# Tuning an antibody against a bacterial zinc-binding protein

The target is a zinc-binding protein from bacteria: MMEDNKENVCSAAPTLIFACSGAADVGAIADRAARKLTADGAGKMYCLAGIGGRVPGILKTTEEAEKILAIDGCPLDCTKLSLEEAGFTEFEHIKVTDLDLEKGKSPATDENIATVVQAMLLKLSD

The starting binder is an antibody Fv: VH: QVQLVQSGAEVKKPGSSVKVSCKASGGTFSKITIHWVRQAPGQGLEWIGRIIISKDKTNYNQKFKGRATITADKSTSTAYMELSSLRSEDTAVYYCARTRVNSTGRLAYWGQGTLVTVSS VL: QIQLTQSPSSLSASVGDRVTITCSASSSIYYVYWYQQKPGKAPKAWIYYTDYLVSGVPSRFSGSGSGTDYTLTISSLQPEDFATYYCQQTYRGITTFGGGTKVEIK

Predicted structure:
Amino acid sequence: MMEDNKENVCSAAPTLIFACSGAADVGAIADRAARKLTADGAGKMYCLAGIGGRVPGILKTTEEAEKILAIDGCPLDCTKLSLEEAGFTEFEHIKVTDLDLEKGKSPATDENIATVVQAMLLKLSD
Amino acid sequence: QVQLVQSGAEVKKPGSSVKVSCKASGGTFSKITIHWVRQAPGQGLEWIGRIIISKDKTNYNQKFKGRATITADKSTSTAYMELSSLRSEDTAVYYCARTRVNSTGRLAYWGQGTLVTVSS
Amino acid sequence: QIQLTQSPSSLSASVGDRVTITCSASSSIYYVYWYQQKPGKAPKAWIYYTDYLVSGVPSRFSGSGSGTDYTLTISSLQPEDFATYYCQQTYRGITTFGGGTKVEIK
């Protein structure tokens, strides 16, 4: 009988990154910062909509992550609240608006994205 | 290796209180959730409540709200459940259970259980 | 609070039988957990997020379901599978268990 052990311990448990993909400029910055962190090898951007929908495979992978990073654009905290509602309370969290980037006045330029990327990297180094 | 060790059996009079301890080892205590579940003789599992250690946040089954108090001491990696105004229906085995890190809902590891007998 | 109703409350089966246990929720939920408990022992986590087996659980066990209706299936019952099985859900920090299904040898 072939054993299908669905509770596998990943040999390189990932760092997962969830971002708010809200319509506002600061939401775009959050989304693009997560994608930049992924491209740079700091973690893997994962599907926040799957957290919201309680998609079992996404919940399983998130439960097994070595570290969870959450990036919100603004004080609505959609990423943070989505994770918490799904039962994940242990993550590093930043808000774009806490980094001197004001909603409605902060276009998603490479400079503004880099500000958020650097802030998250500093939290990872702590 | 994760381990939960509970305090020993207790015999109590109606109207008194009991406080059961649950010492956790083999992981990061501050990052887990501890649940308390009881089982009366011949009956099913009944959830009492939980504590999210990192948040110091509790949730209770409404049936026990006002009688149950769940606490934790990070310095000793020990969780406690206190049940007051005991009555004979509270005779049960009381279990603590903990989650994996990153989750608050799956009862991945269970203590050995503590028998609490309430009789006159 | 969401109620979970398990059926049957008990069953008798022979070694080698296919056994199916159901768990019905009073309103739609996203997934269930399953636990196995043997007499005198603490429950053990068995299946999580509806259909993922806890490490060490034999592959003859499977879980399925969505919405309000969930099942645990044992494809070929073995002597060590005689136990009581509980489903569980958690929503907004409140956990409920089903009433249990006792599986006995015929």

Numbering runs sequentially along each chain. Antibody residues are marked heavy or light, and unmarked residues belong to the target. Nothing here is measured in a lab: all structures and effects on binding are computed predictions.

The site spans a helical stretch around P56, L59, K60 and E63, a glutamate-rich segment from E84 to E90, and the N-terminal loop. Light CDR2 lays tyrosines along the helical stretch, heavy CDR3 reaches from E63 to G87, and heavy CDR2 meets E84, T89 and E90. Each mutant is built on the running best, initially the starting design, and compared with it.

## Heavy N102P/S103Y and light Y52F

Q: What happens when heavy N102P/S103Y and light Y52F go in together?

A: The predicted loss is large. Originally, heavy N102 hydrogen-bonds to the backbone of E63 and A65, heavy S103 touches E63, and light Y52 lies against K6, P56, G57 and K60. The mutant cannot be placed reliably, so its contacts are unknown, though proline lacks asparagine's bonding amide.

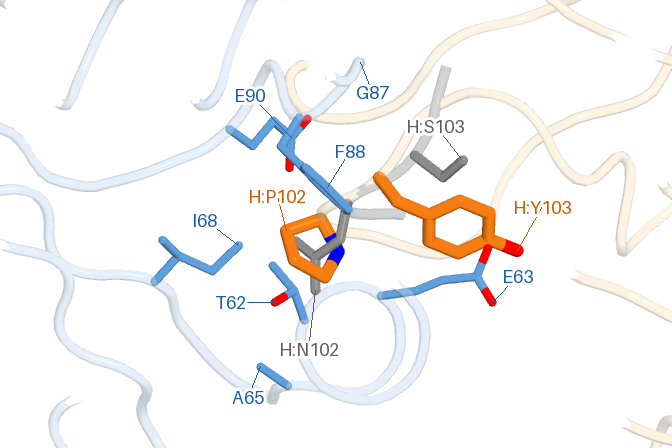
Heavy N102P/S103Y near E63, A65 and G87, with old side chains gray, new ones orange and target residues blue. Each close-up shows one of several predicted models, with close polar atoms joined by dashes; only those that persist from model to model count as bonds in the text.

## Light Y49K

Q: How does light Y49K fare?

A: It is expected to be a much weaker binder. The tyrosine rests on P56, L59, K60 and E63 and hydrogen-bonds to E63. No dependable pose emerges with lysine, whose flexible chain probably cannot replace the broad ring, despite a charge that might suit E63.

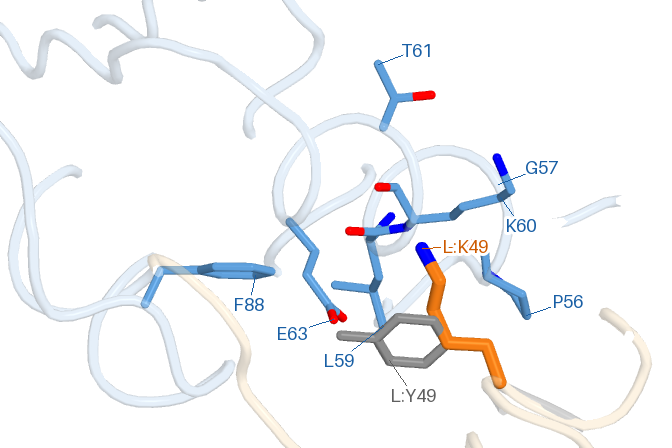
Light Y49K laid onto the earlier design's pose, beside P56, L59, K60 and E63.

## Heavy S103Y

Q: What does heavy S103Y do alone?

A: It is enough for a large predicted loss. Serine touches E63, while tyrosine also reaches G87 and F88. But the binder shifts, and heavy N102 loses its bond to A65 and its packing against E63 and I68. The bulky ring seems to gain contacts at its neighbor's expense.

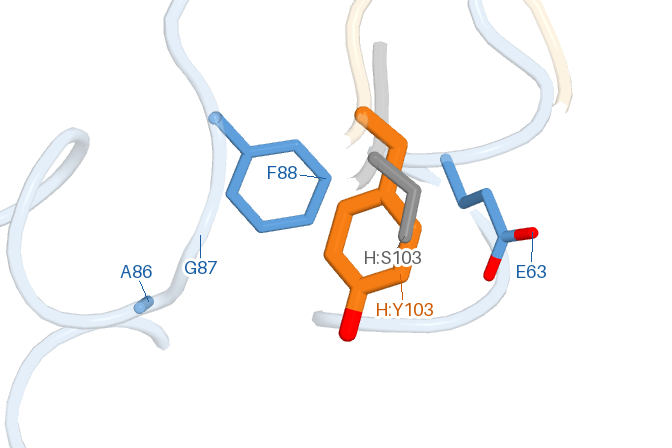
Heavy S103Y with E63, G87 and F88.

## Light D51I

Q: What comes of swapping an acid for a hydrocarbon with light D51I?

A: A predicted gain, making this the running best. Aspartate forms a salt bridge with K6, whereas isoleucine has no lasting target contact. The pose adjusts, and light Y52 gains a hydrogen bond to the G57 backbone. Perhaps the salt bridge does not repay the cost of drawing a charge partly out of water.

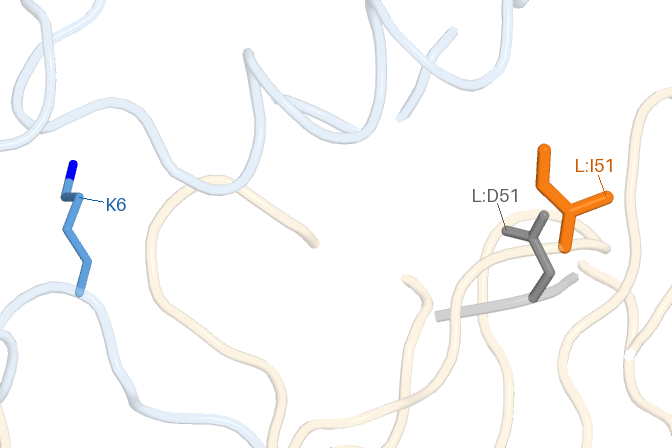
Light D51I and the target's K6.

## Heavy K31S and light Y52F

Q: How does heavy K31S combine with light Y52F?

A: Predicted binding is about the same, and the running best stays. Serine touches E90 as lysine does. Phenylalanine gives up the bond to G57 but still covers P56, G57 and K60, suggesting that the ring matters more than its hydroxyl.

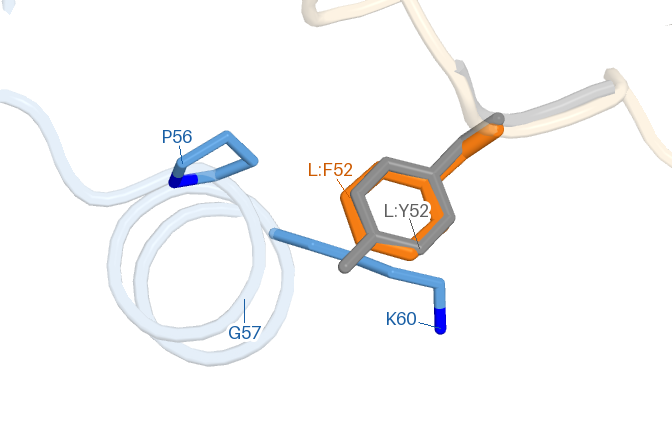
Light Y52F beside P56, G57 and K60.

## Heavy I52S/S54N and light Y49F

Q: What about heavy I52S/S54N with light Y49F?

A: This mutant is expected to be a far weaker binder. In the running best, heavy I52 grazes T89, heavy S54 hydrogen-bonds to E90, and light Y49 to E63. Phenylalanine cannot make that last bond, but with three mutations and an uncertain pose, the cause remains open.

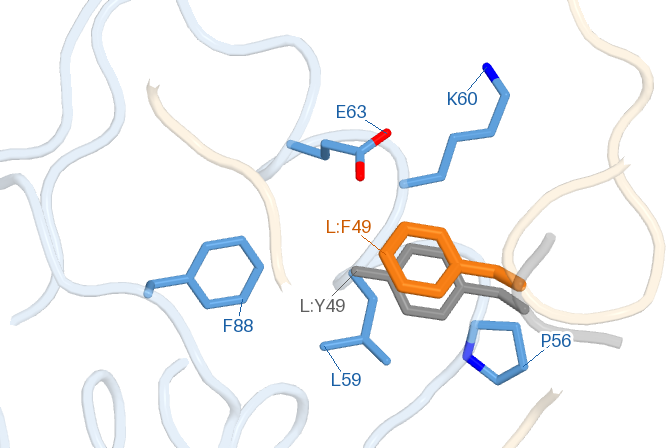
Light Y49F among P56, L59, K60 and E63.

## Light R92K

Q: Does exchanging one positive residue for another, light R92K, matter?

A: There is little predicted change, and arginine stays. Although the pose moves, either residue forms a salt bridge with E85, so the charge appears to count for more than the shape carrying it.

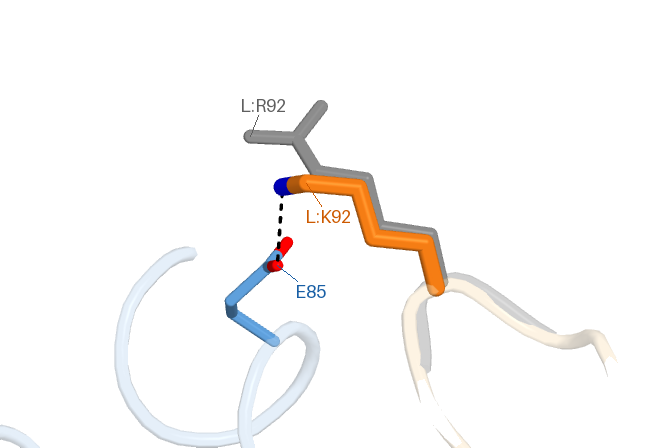
Light R92K and the target's E85.

## Heavy R100E/Y109L

Q: What is the effect of heavy R100E/Y109L?

A: The prediction is roughly level, and neither mutation is kept. Heavy R100 touches N5 and forms a salt bridge with E63; glutamate retains only packing against E63. Leucine drops heavy Y109's faint contact with D4. The contacts do not explain why reversing a charge beside E63 is tolerated.

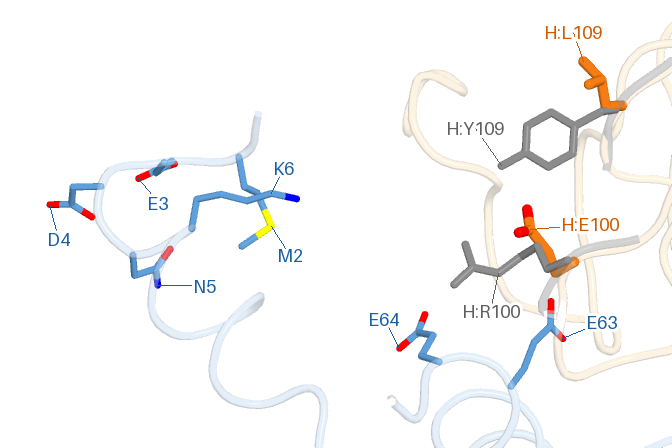
Heavy R100E/Y109L near D4, N5 and E63.

## Heavy N102P and light Y52F

Q: How do heavy N102P and light Y52F behave with heavy S103 intact?

A: They bring a predicted loss. Proline sits against E63, I68 and F88 without asparagine's bonds to the E63 and A65 backbone, and heavy R100 loses its bridge to E63. Light F52 lacks the G57 bond, but that is tolerated alongside heavy K31S, so proline is the likelier cause.

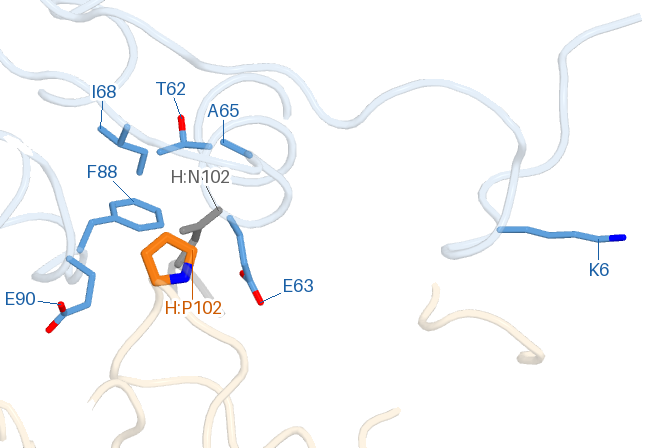
Heavy N102P with E63, A65, I68 and F88.

## Heavy T104D and light Y52F

Q: What if light Y52F is paired with heavy T104D?

A: The pair is expected to make a stronger binder and becomes the running best. Aspartate keeps threonine's backbone-to-backbone bond with G87, but loses its other bond there and its packing against G87 and T89. Phenylalanine keeps the ring contacts without the G57 bond.

As the pose shifts, heavy I52 settles against T89, light Y31 leaves R54, and heavy N102 and light Y49 lose hydrogen bonds to E63. These contacts do not account for the gain, and neither mutation can be credited alone.

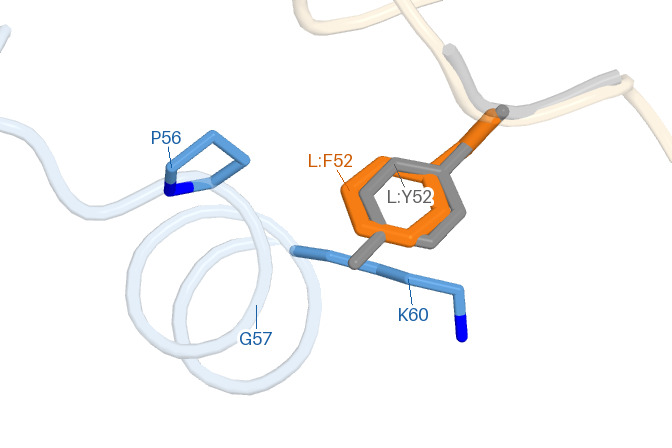
Light Y52F with P56, G57 and K60.

## Heavy R98K and light Y49M

Q: Where do heavy R98K and light Y49M lead?

A: To a large predicted loss. Beforehand, heavy R98 forms a salt bridge with E7 and light Y49 covers L59, K60 and E63; afterwards, the placement is too uncertain to read. The result fits a need for tyrosine at light 49, though the lysine may contribute.

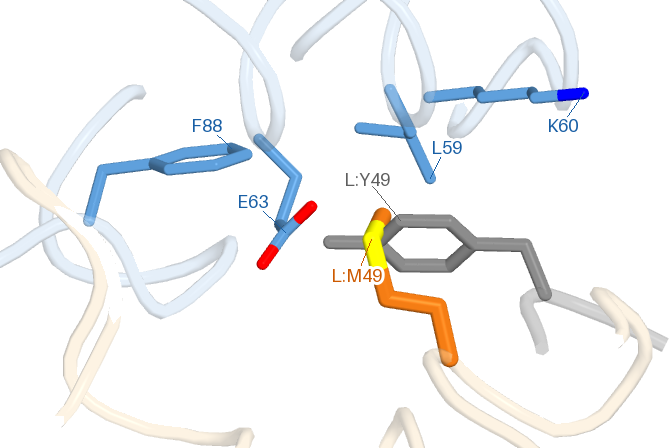
Light Y49M near L59, K60 and E63.

## Heavy S103D/Y109D and light S55D

Q: How does the site receive three aspartates, heavy S103D/Y109D and light S55D?

A: A weaker binder is expected. Heavy 103 trades packing against F88 for a backbone bond with G87. Heavy 109 loses N5, light 55 loses its slight touch on M2, and light Y48 lets go of K60 and E64. Extra negative charge may be unwelcome on this acidic surface, although heavy R100E/Y109L shows that it is not always costly.

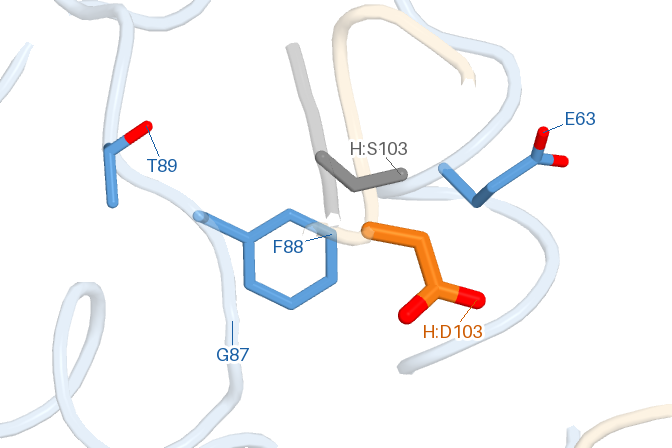
Heavy S103D with E63, G87, F88 and T89.

## Light Y30G

Q: What follows from removing a whole side chain with light Y30G?

A: Predicted binding hardly moves, so the running best stands. Tyrosine leans on R54, which glycine only brushes. Light Y31 picks up contact with R54, possibly compensating, while light Y48 loses its bond to E64.

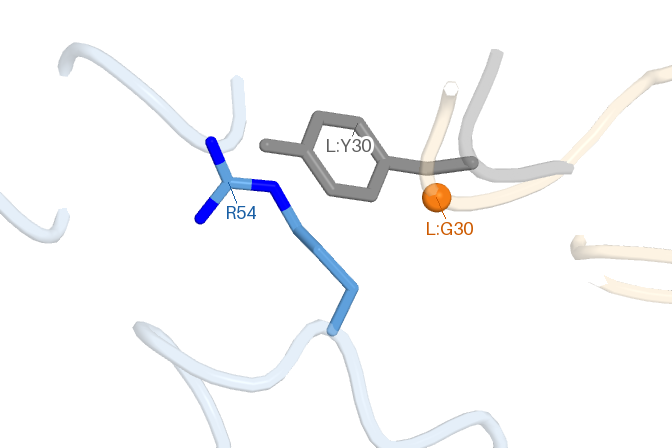
Light Y30G and the target's R54.

## Heavy S103T and light Y30R

Q: How does heavy S103T do alongside light Y30R?

A: The result is a predicted loss. Arginine touches R54 as tyrosine does, though it brings like charges together. Threonine keeps serine's F88 contact and adds E63 packing and bonds to G87 and T89, while heavy N102 switches its backbone partner from A65 to E66. Either repulsion or the disturbed loop could outweigh the added contacts.

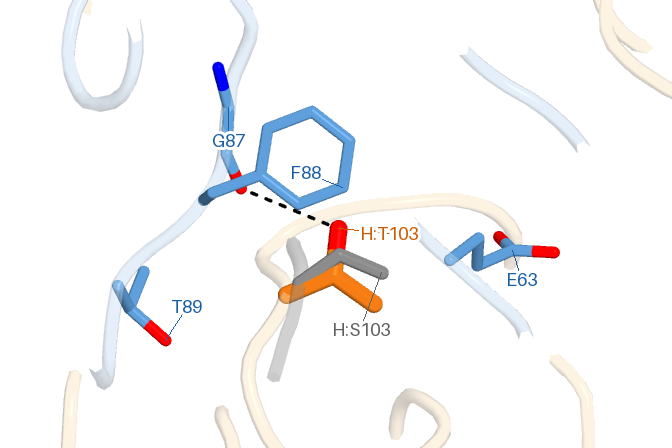
Heavy S103T among E63, G87, F88 and T89.

## Heavy Y109N and light S55R

Q: What do heavy Y109N and light S55R change?

A: Predicted binding stays about level, and neither is carried forward. Where serine skims M2, arginine forms a salt bridge with E3, but asparagine gives up tyrosine's contact with N5. Heavy CDR3 also gains a bond to T89 and loses those to A65 and G87, so the changes may cancel.

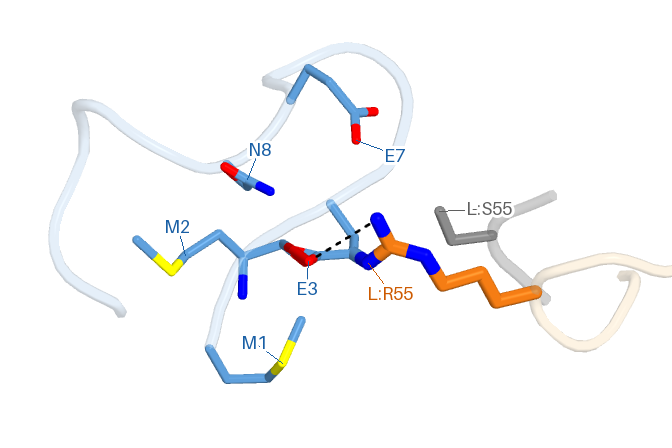
Light S55R near M2, E3 and E7.

## Light Y30G/Y31F/Y91H

Q: What happens when light Y30G/Y31F/Y91H replaces three tyrosines?

A: This is a predicted gain and the new running best. Glycine largely withdraws from R54, while light F31 spans R54 and L59, where its tyrosine touches only L59. Light H91 gains a marginal contact with E85, and light Y48 loses its E64 bond. Light Y30G alone is neutral with a similar handover of R54, so the gain probably involves one or both other mutations, for reasons the contacts leave unclear.

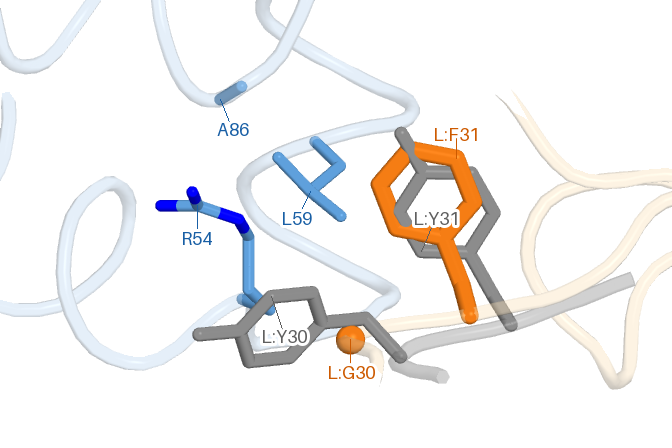
Light Y30G/Y31F with R54, L59 and A86.

## Light I51V

Q: What does trimming one carbon with light I51V do?

A: Binding is expected to be much the same, and isoleucine stays. By now light I51 rests against P56, which valine scarcely reaches. Heavy Y109 also loses contacts with D4 and N5, suggesting that these contribute little.

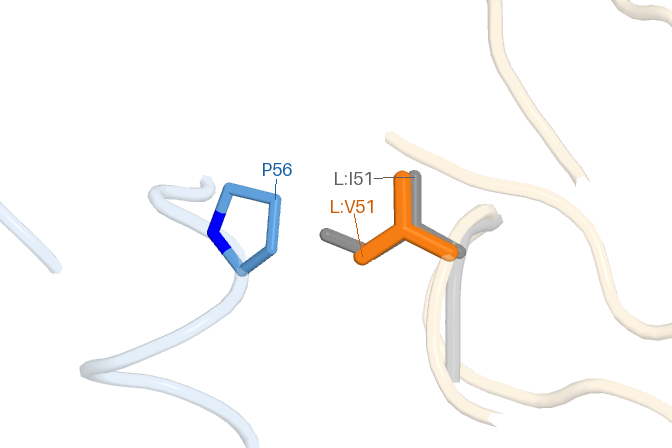
Light I51V and the target's P56.

## The overall best

The best design carries heavy T104D and light Y30G/Y31F/D51I/Y52F/Y91H. It is expected to be a much stronger binder than the start, and its interface is modelled with confidence.

Its sequence is: VH: QVQLVQSGAEVKKPGSSVKVSCKASGGTFSKITIHWVRQAPGQGLEWIGRIIISKDKTNYNQKFKGRATITADKSTSTAYMELSSLRSEDTAVYYCARTRVNSDGRLAYWGQGTLVTVSS VL: QIQLTQSPSSLSASVGDRVTITCSASSSIGFVYWYQQKPGKAPKAWIYYTIFLVSGVPSRFSGSGSGTDYTLTISSLQPEDFATYYCQQTHRGITTFGGGTKVEIK

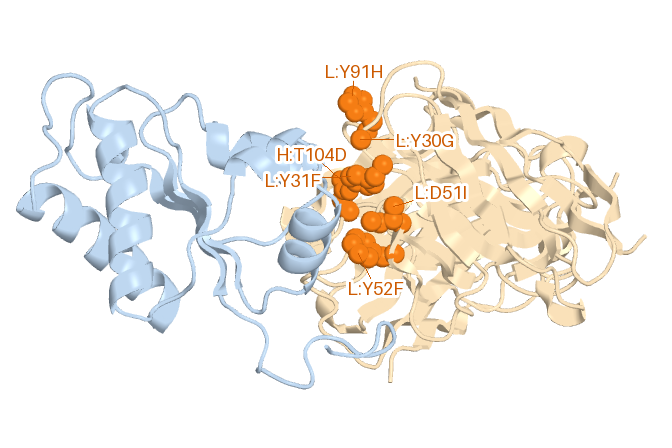
The whole final complex, with the target pale blue, the binder pale orange and side chains that differ from the start as orange spheres.

## What this target wants

Along R54 to E63, the predictions favor an aromatic surface: light F31 over R54 and L59, light Y48 on K60, light Y49 across L59, K60 and E63, and light F52 over P56, G57 and K60. At light 51, isoleucine is favored over aspartate, and valine does about as well. Light 30 needs no side chain.

In heavy CDR3, they favor hydrogen bonds to the target's backbone. Heavy N102 engages E63, A65 and T89, a small serine follows at heavy 103, and heavy D104 pairs its backbone with G87.

Positive side chains meet the surrounding acids: heavy K55 with E84, heavy R98 with E7, heavy R100 with D4 and E63, heavy R106 with E63, and arginine or lysine at light 92 with E85. Not every bridge seems necessary, since a mutant reversing the charge at heavy 100 holds level.

The predictions argue against replacing light Y49, enlarging heavy S103, putting proline at heavy 102 or adding several acids at once, although among these only light Y49K and heavy S103Y are tested alone. Extra contacts are no guarantee of a predicted gain, especially when they disturb a neighbor's hold on the target.